User: The target is a troponin C-like protein from Apocrita, possibly a single domain: SGEISFQDFCSLSSRFMEEDTDTEAMQQELREAFRLYDREGNGYITTDVFRDILHELDDALSPEELDMIIDEVDADGSGTVDFEEFMEVMTG

The starting binder is a nanobody: QVQLVESGGGLVQAGGSLRLSCAASGRTSRLFQMGWFRQAPGKEREFVAAILLLIGSTYYADSVKGRFTISRDNAKNTVYLQMNSLKPEDTAVYYCAAFRGLLFSGSVSRWAYWGQGTQVTVSS

Modelled complex:
Amino acid sequence: SGEISFQDFCSLSSRFMEEDTDTEAMQQELREAFRLYDREGNGYITTDVFRDILHELDDALSPEELDMIIDEVDADGSGTVDFEEFMEVMTG
Amino acid sequence: QVQLVESGGGLVQAGGSLRLSCAASGRTSRLFQMGWFRQAPGKEREFVAAILLLIGSTYYADSVKGRFTISRDNAKNTVYLQMNSLKPEDTAVYYCAAFRGLLFSGSVSRWAYWGQGTQVTVSS
């Protein structure tokens, strides 16, 4: 197919280092990743799912490092990440 | 909103060392990346080094690898750029920058917050 799967996206460099990828292409891949995990189109994913996404992006992240990221992202304790927040947290 | 204040620039002879500091203040929650760019006269601003504050991952432009080291002091909301083995081509205004994304980018357009810059001049 002409589409890059989420698993192909996850083969990128570790520690959130990206190969030479322009901003628009990166944003498109992140939209596809979010859509894969939000199959029912609710517009949000849980922080557990987000943790899984981060681990698939970089399997060298320790459980402690993942906890640190999730704690910072979910500082208000909602337990969810909507699409806008997901994009902002990932890309700035 | 975030304010970034650089310090530590100056004049140094080739082969010498300098340490830059950048203190962040204001709303620093989710300020995931801090780093340094530089701009020599007549050239575009270019990426130098960055650190992912939360976990300490570092990134360097090829031209500075092995000579420059970025580090952080989270208690002070401060990052440092230790510049060793300086060369005349390192002469530039060095800018501290930051943005709220977990994914690294060396592109100027991705960085939302900028300091005013500090001059580094390396004489031969």

Where do they meet?

Expert: On a mostly helical surface where hydrophobic target residues, including I69, V89 and M90, lie beside the acidic E65, E72 and E85. All three binder CDR loops take part. Every structure and binding effect here is inferred by computation, not observed. Numbering is sequential along each chain, not by an antibody scheme.

User: Call the best design so far the template. Binder S57 has no steady contact, L102 sits against target I69, V89 and M90, and R110 meets target T23 and T91. Is S57A/L102W/R110E beneficial?

Expert: No, it is predicted to be strongly detrimental, with no reliable binding pose. Tryptophan may crowd the leucine's site, and glutamate brings negative charge to an acidic target, but the three replacements cannot be separated.

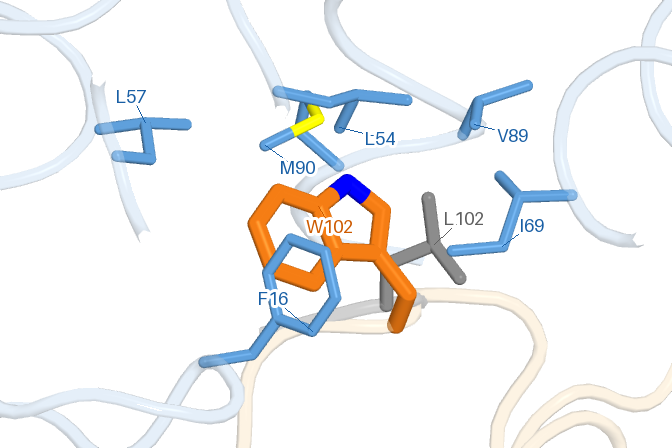
L102W overlaid on the template's pose near target I69, V89 and M90, with the old side chain gray, the new one orange and target residues blue. Each close-up shows one of several predicted models, with close polar atoms joined by dashes; the discussion ignores those that don't recur across predictions.

User: Binder T28, in CDR1, has no lasting target contact. Does T28D improve binding?

Expert: No, predicted binding is far worse. D28 makes no steady contact either, but its neighbours shift. Binder L31 gains target E72 and V89, while R30 loses target V73 and F32 loses target E72. The added charge may disturb how CDR1 lies against the acidic surface.

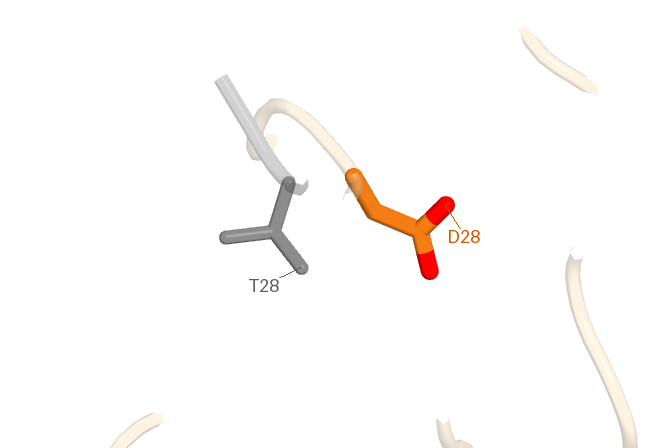
T28D, with no target residue close enough to draw.

User: Binder R100 brushes target E88, V89 and G92, F104 grazes target F16, and R110 hydrogen-bonds to the target's T91 backbone. Is complex formation favoured by R100E/F104L/R110A?

Expert: It is heavily disfavoured in the prediction, and no dependable pose emerges. Removing two positive charges and adding a negative one plausibly suits this target poorly, though F104L may contribute.

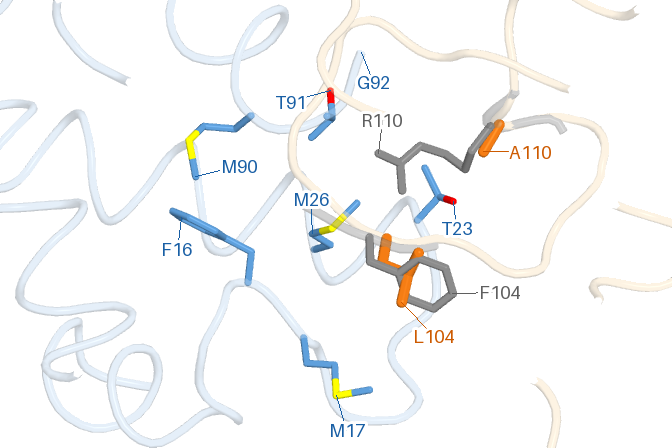
R110A and F104L overlaid on the template's pose near target F16, T23 and T91.

User: Binder L31 has no steady contact, F32 rests on target E72 and V89, and R110 reaches target T23 and T91. Is L31P/F32L/R110A a better binder than the template?

Expert: No, it is predicted to be much poorer, and its placement is uncertain. Proline could distort CDR1, leucine offers less surface than phenylalanine, and alanine lacks arginine's reach. Any of these could matter.

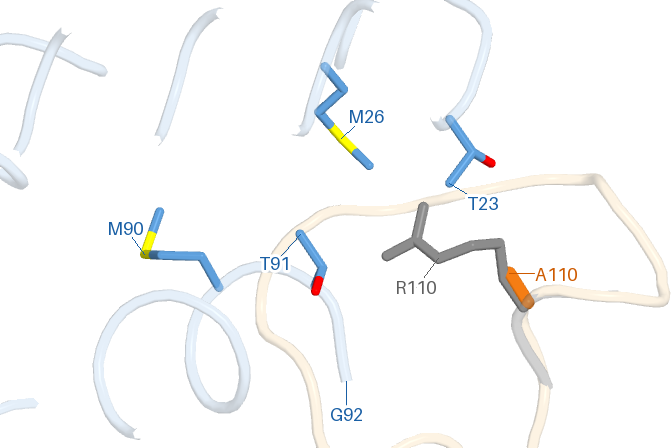
R110A overlaid on the template's pose near target T23, M26 and T91.

User: Binder R30 forms a salt bridge with target E85, lies against V73, and hydrogen-bonds with E72 and V73. Any penalty from R30L?

Expert: Yes, a large predicted penalty, with no convincing pose. Leucine keeps some hydrophobic bulk but can form neither a salt bridge nor side-chain hydrogen bonds, which probably help anchor CDR1.

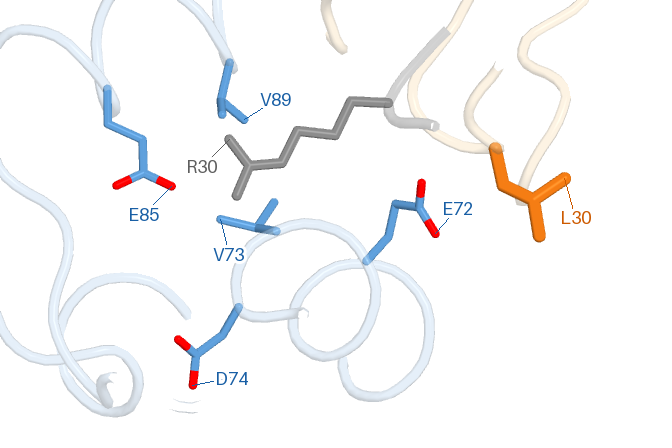
R30L overlaid on the template's pose near target E72, V73 and E85.

User: Besides R30's bonds and R100's light contacts, there is binder L54, which rests on target I69 and E72. Should I expect R30K/L54N/R100N to leave binding intact?

Expert: Expect a change, much for the worse, with no settled pose. Lysine keeps the charge but lacks arginine's branched hydrogen-bonding group, N54 puts a polar group by target I69, and N100 removes a charge. Lysine alone cannot be judged from this.

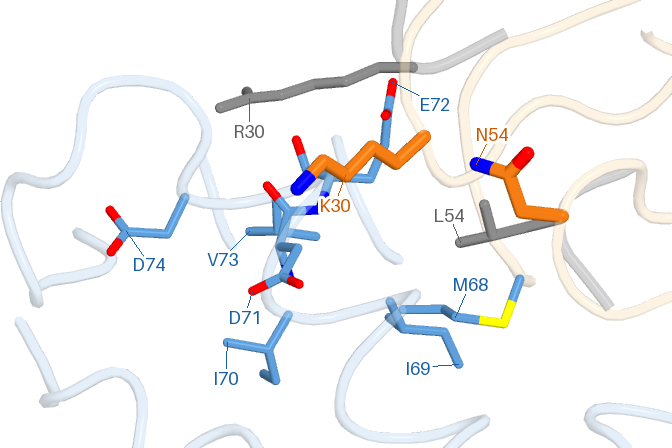
R30K and L54N overlaid on the template's pose near target I69, E72 and V73.

User: Binder Y59, in CDR2, leans on target M17. Can Y59L be regarded as beneficial?

Expert: No, it is computed to be highly detrimental, leaving the pose unresolved. The M17 contact may matter in this template, but one contact hardly explains so large an effect.

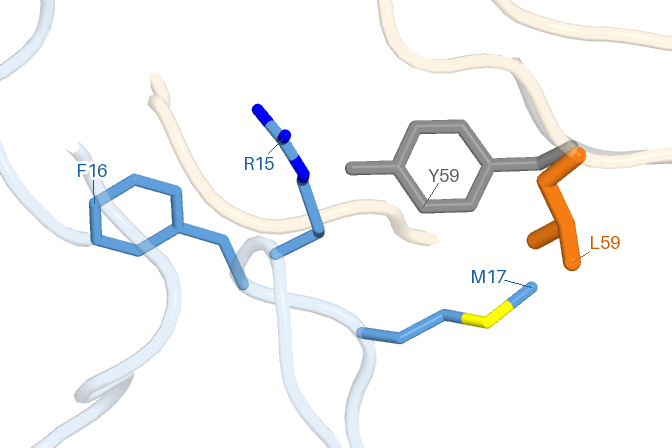
Y59L overlaid on the template's pose near target R15, F16 and M17.

User: Binder L54 meets target I69 and E72, L103 nestles among target F16, M26, L30 and M90, and F104 skims F16. Does L54I/L103R/F104H bind better?

Expert: No, modelled binding is far worse, without a trustworthy pose. Burying arginine's charge in that hydrophobic cluster is a likely cost, although the other two replacements could share responsibility.

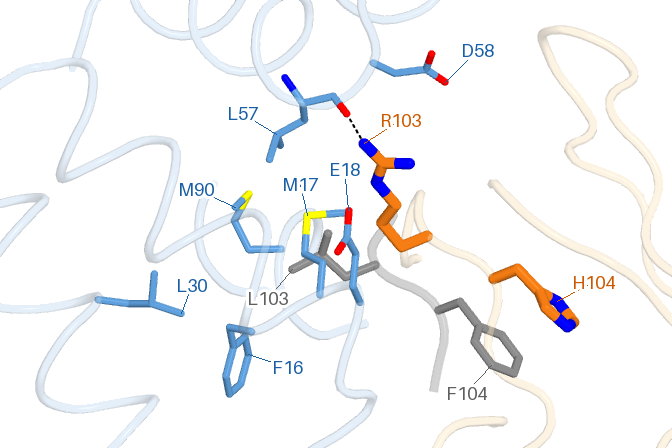
L103R and F104H near target F16, M17, L30 and M90.

User: Back to binder R30, which engages target E72, V73 and E85. Is complex formation favoured or disfavoured by R30N?

Expert: Strongly disfavoured, by prediction, and the binder finds no clear position. Asparagine can hydrogen-bond but is short and neutral. Together with R30L, this suggests that reach and charge matter here.

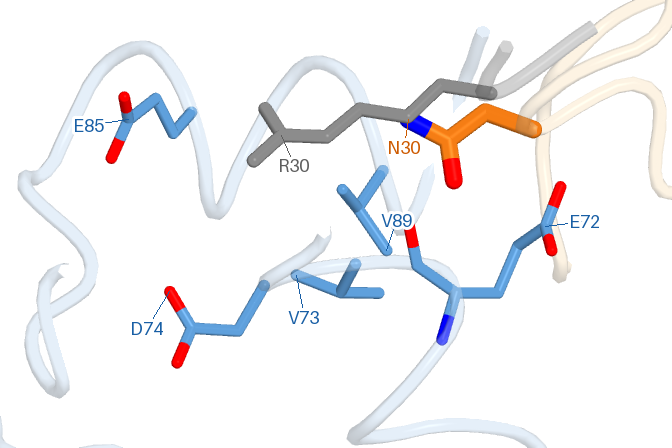
R30N near target E72, V73 and E85.

User: With binder L54 resting on target I69 and E72, how does L54V alone compare with the template?

Expert: It is predicted to be the better binder and becomes the template. V54 keeps target I69 and exchanges E72 for M68. A compact hydrophobic side chain may sit well between these two nonpolar residues on the helix.

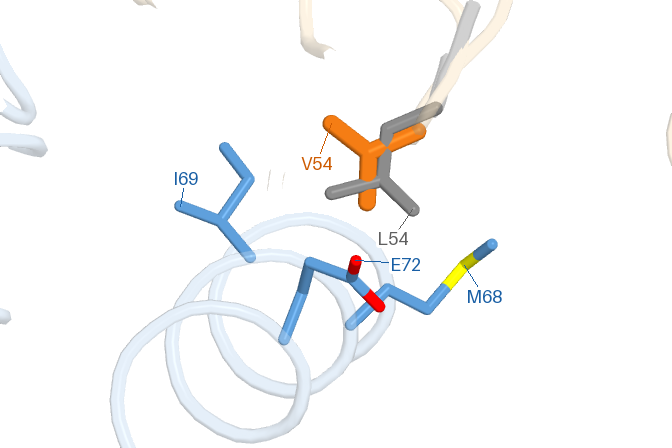
L54V near target M68, I69 and E72.

User: In this template, binder R30 still holds target E72, V73 and E85. Any penalty from R30W?

Expert: Yes, a severe one is predicted, and no credible pose remains. Tryptophan is large but cannot pair with E85's charge, so size apparently does not substitute for arginine's chemistry.

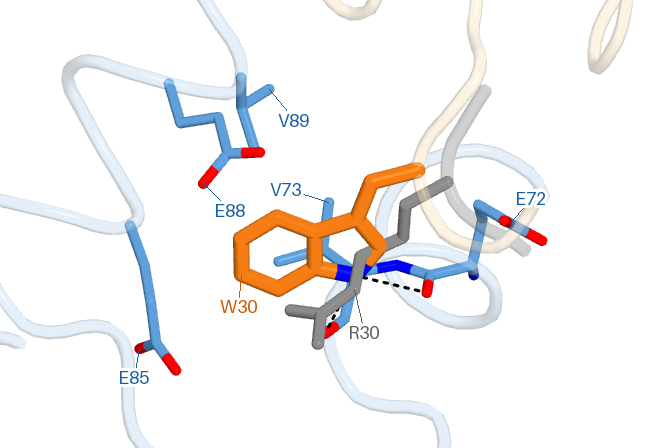
R30W near target E72, V73, E85 and V89.

User: Binder Y59 now has no steady contact, F99 only grazes target T91 and G92, and R30 has its salt bridge. Would R30W/Y59V/F99R leave binding intact or change it?

Expert: Predicted binding changes greatly for the worse, again with no reliable pose. R30W does that by itself, so this variant says little about the other two replacements.

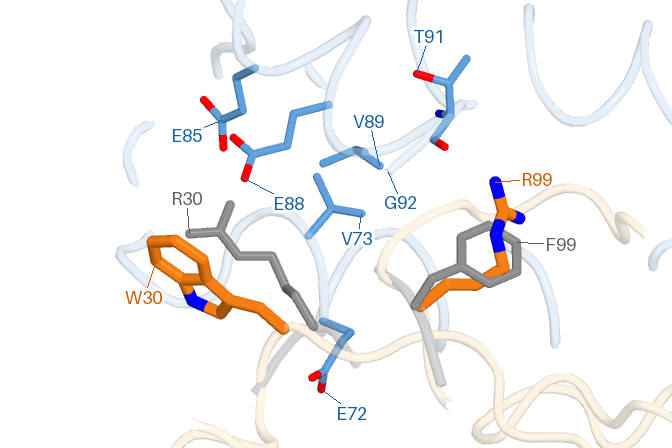
R30W and F99R overlaid on the template's pose near target E72, E85, T91 and G92.

User: Given binder F99's faint contact with target T91 and G92, is F99W beneficial?

Expert: No, it is modelled as very detrimental, with an uncertain pose. A larger rigid ring may fit badly by the target's C-terminus or disturb CDR3, though such light contacts leave the cause open.

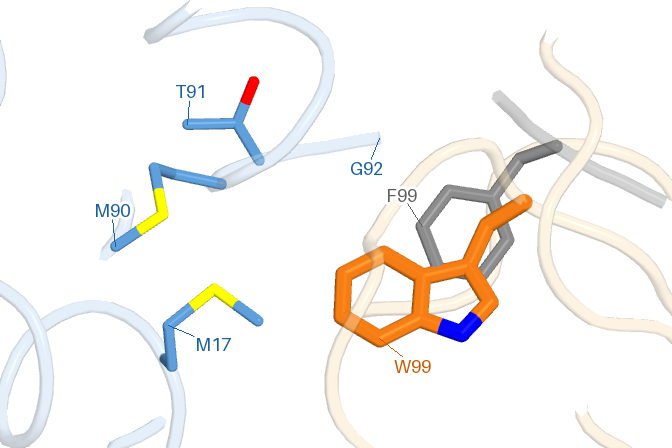
F99W near target M90, T91 and G92.

User: Binder V54 touches target M68 and I69, and R100 brushes E88, V89 and G92. Binder L102 sits on target I69, V89 and M90, with backbone hydrogen bonds to the last two. Does V54F/R100G/L102I raise binding?

Expert: No, predicted binding falls sharply, and no firm pose is found. Phenylalanine may crowd the helix, glycine may loosen CDR3, and isoleucine's branching near the backbone may strain those hydrogen bonds. None is tested alone.

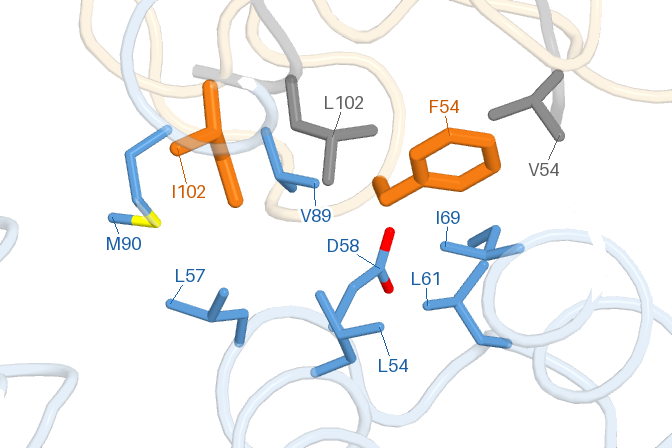
L102I and V54F near target L61, I69, V89 and M90.

User: Binder I55 lies against target E65 and I69, while F99 skims target T91 and G92, and F104 skims M17. Is the complex favoured by I55F/F99Y/F104Y?

Expert: It is markedly disfavoured in the model, with no dependable placement. All three side chains grow, so crowding is plausible, but its source is unclear.

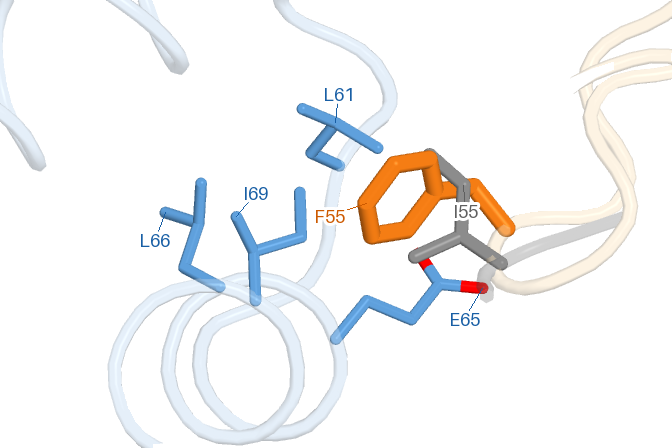
I55F near target L61, E65, L66 and I69.

User: Binder F32 covers target E72 and V89, L103 contacts target M26, L30 and M90, and F104 grazes M17. Does F32L/L103Q/F104Y outdo the template?

Expert: No, it is expected to bind far more poorly, and its pose is unresolved. Glutamine, like arginine earlier, brings polarity into the hydrophobic cluster around L103, but both come with other replacements, so that explanation is tentative.

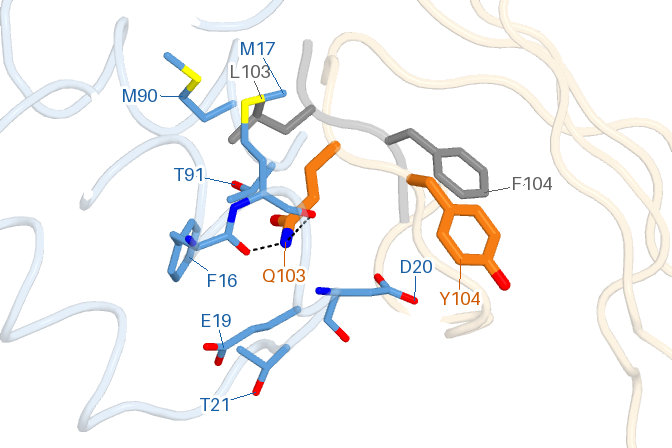
L103Q and F104Y near target F16, M17 and M90.

User: Binder V54 meets target M68 and I69, Y59 has no steady partner, and F99 just reaches target T91 and G92. Any penalty from V54L/Y59V/F99R?

Expert: None; it is a predicted gain, and this variant becomes the template. The restored L54 returns to target I69 and E72, and V59 makes no steady contact. R99 hydrogen-bonds to the target's T91 backbone, while binder R110 stops packing against T91. A flexible, positive side chain may suit the target's C-terminus, though F99R is not isolated. The earlier setback with Y59V/F99R probably reflects R30W.

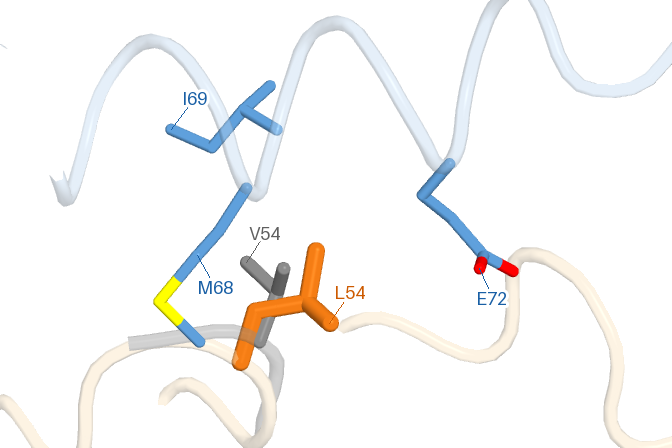
V54L near target M68, I69 and E72.

User: Binder R100 still only brushes target E88, V89 and G92. Should I expect R100L to leave binding intact?

Expert: Expect a change for the worse. L100 makes the same light contacts, so these do not explain the predicted drop. Arginine's longer-range attraction to the acidic target may be what is missing.

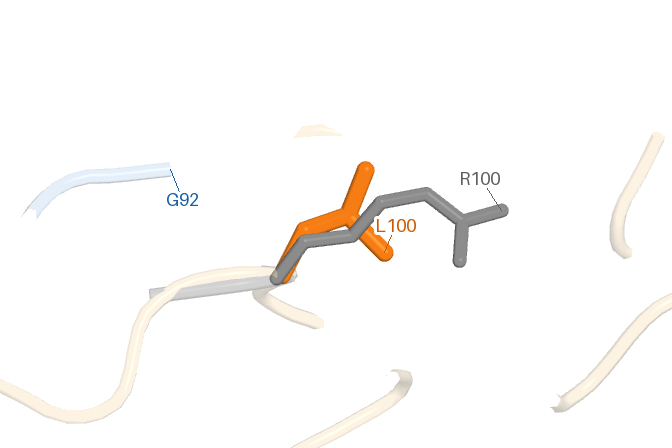
R100L near target G92.

User: Which design is best overall?

Expert: The starting nanobody with Y59V/F99R, position 54 having returned to leucine. It is predicted to bind far better than the start, with a confidently modelled interface: QVQLVESGGGLVQAGGSLRLSCAASGRTSRLFQMGWFRQAPGKEREFVAAILLLIGSTVYADSVKGRFTISRDNAKNTVYLQMNSLKPEDTAVYYCAARRGLLFSGSVSRWAYWGQGTQVTVSS

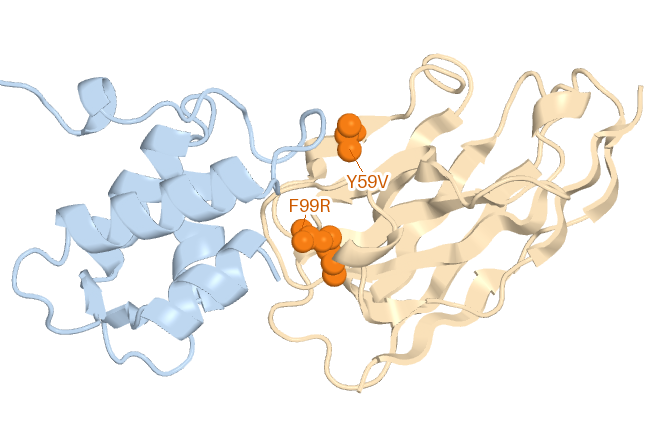
The final complex, with the target pale blue, the binder pale orange and side chains differing from the start as orange spheres.

User: What does this target want from a binder?

Expert: The predictions favour a hydrophobic centre with arginines around it. Binder L102 and L103 cover target I69, V89, M90 and M26 and hydrogen-bond backbone to backbone, while F104 meets target F16. Binder F32 rests on target E72 and V89, and aliphatic side chains at 54 and 55 cover target I69, with leucine or valine workable at 54.

Arginine at 30, paired with target E85, has the clearest support, since leucine, asparagine and tryptophan each lose the modelled pose. Binder R99 and R110 bond to the target's T91 backbone, and arginine is preferred to leucine at 100. The effect of shrinking Y59 appears to depend on context.

The predictions argue against aspartate at 28 and tryptophan at 99. More tentatively, since the evidence comes from combined replacements, they discourage added negative charge in CDR3, polar side chains at 103 and bulky rings at 54, 55 or 102.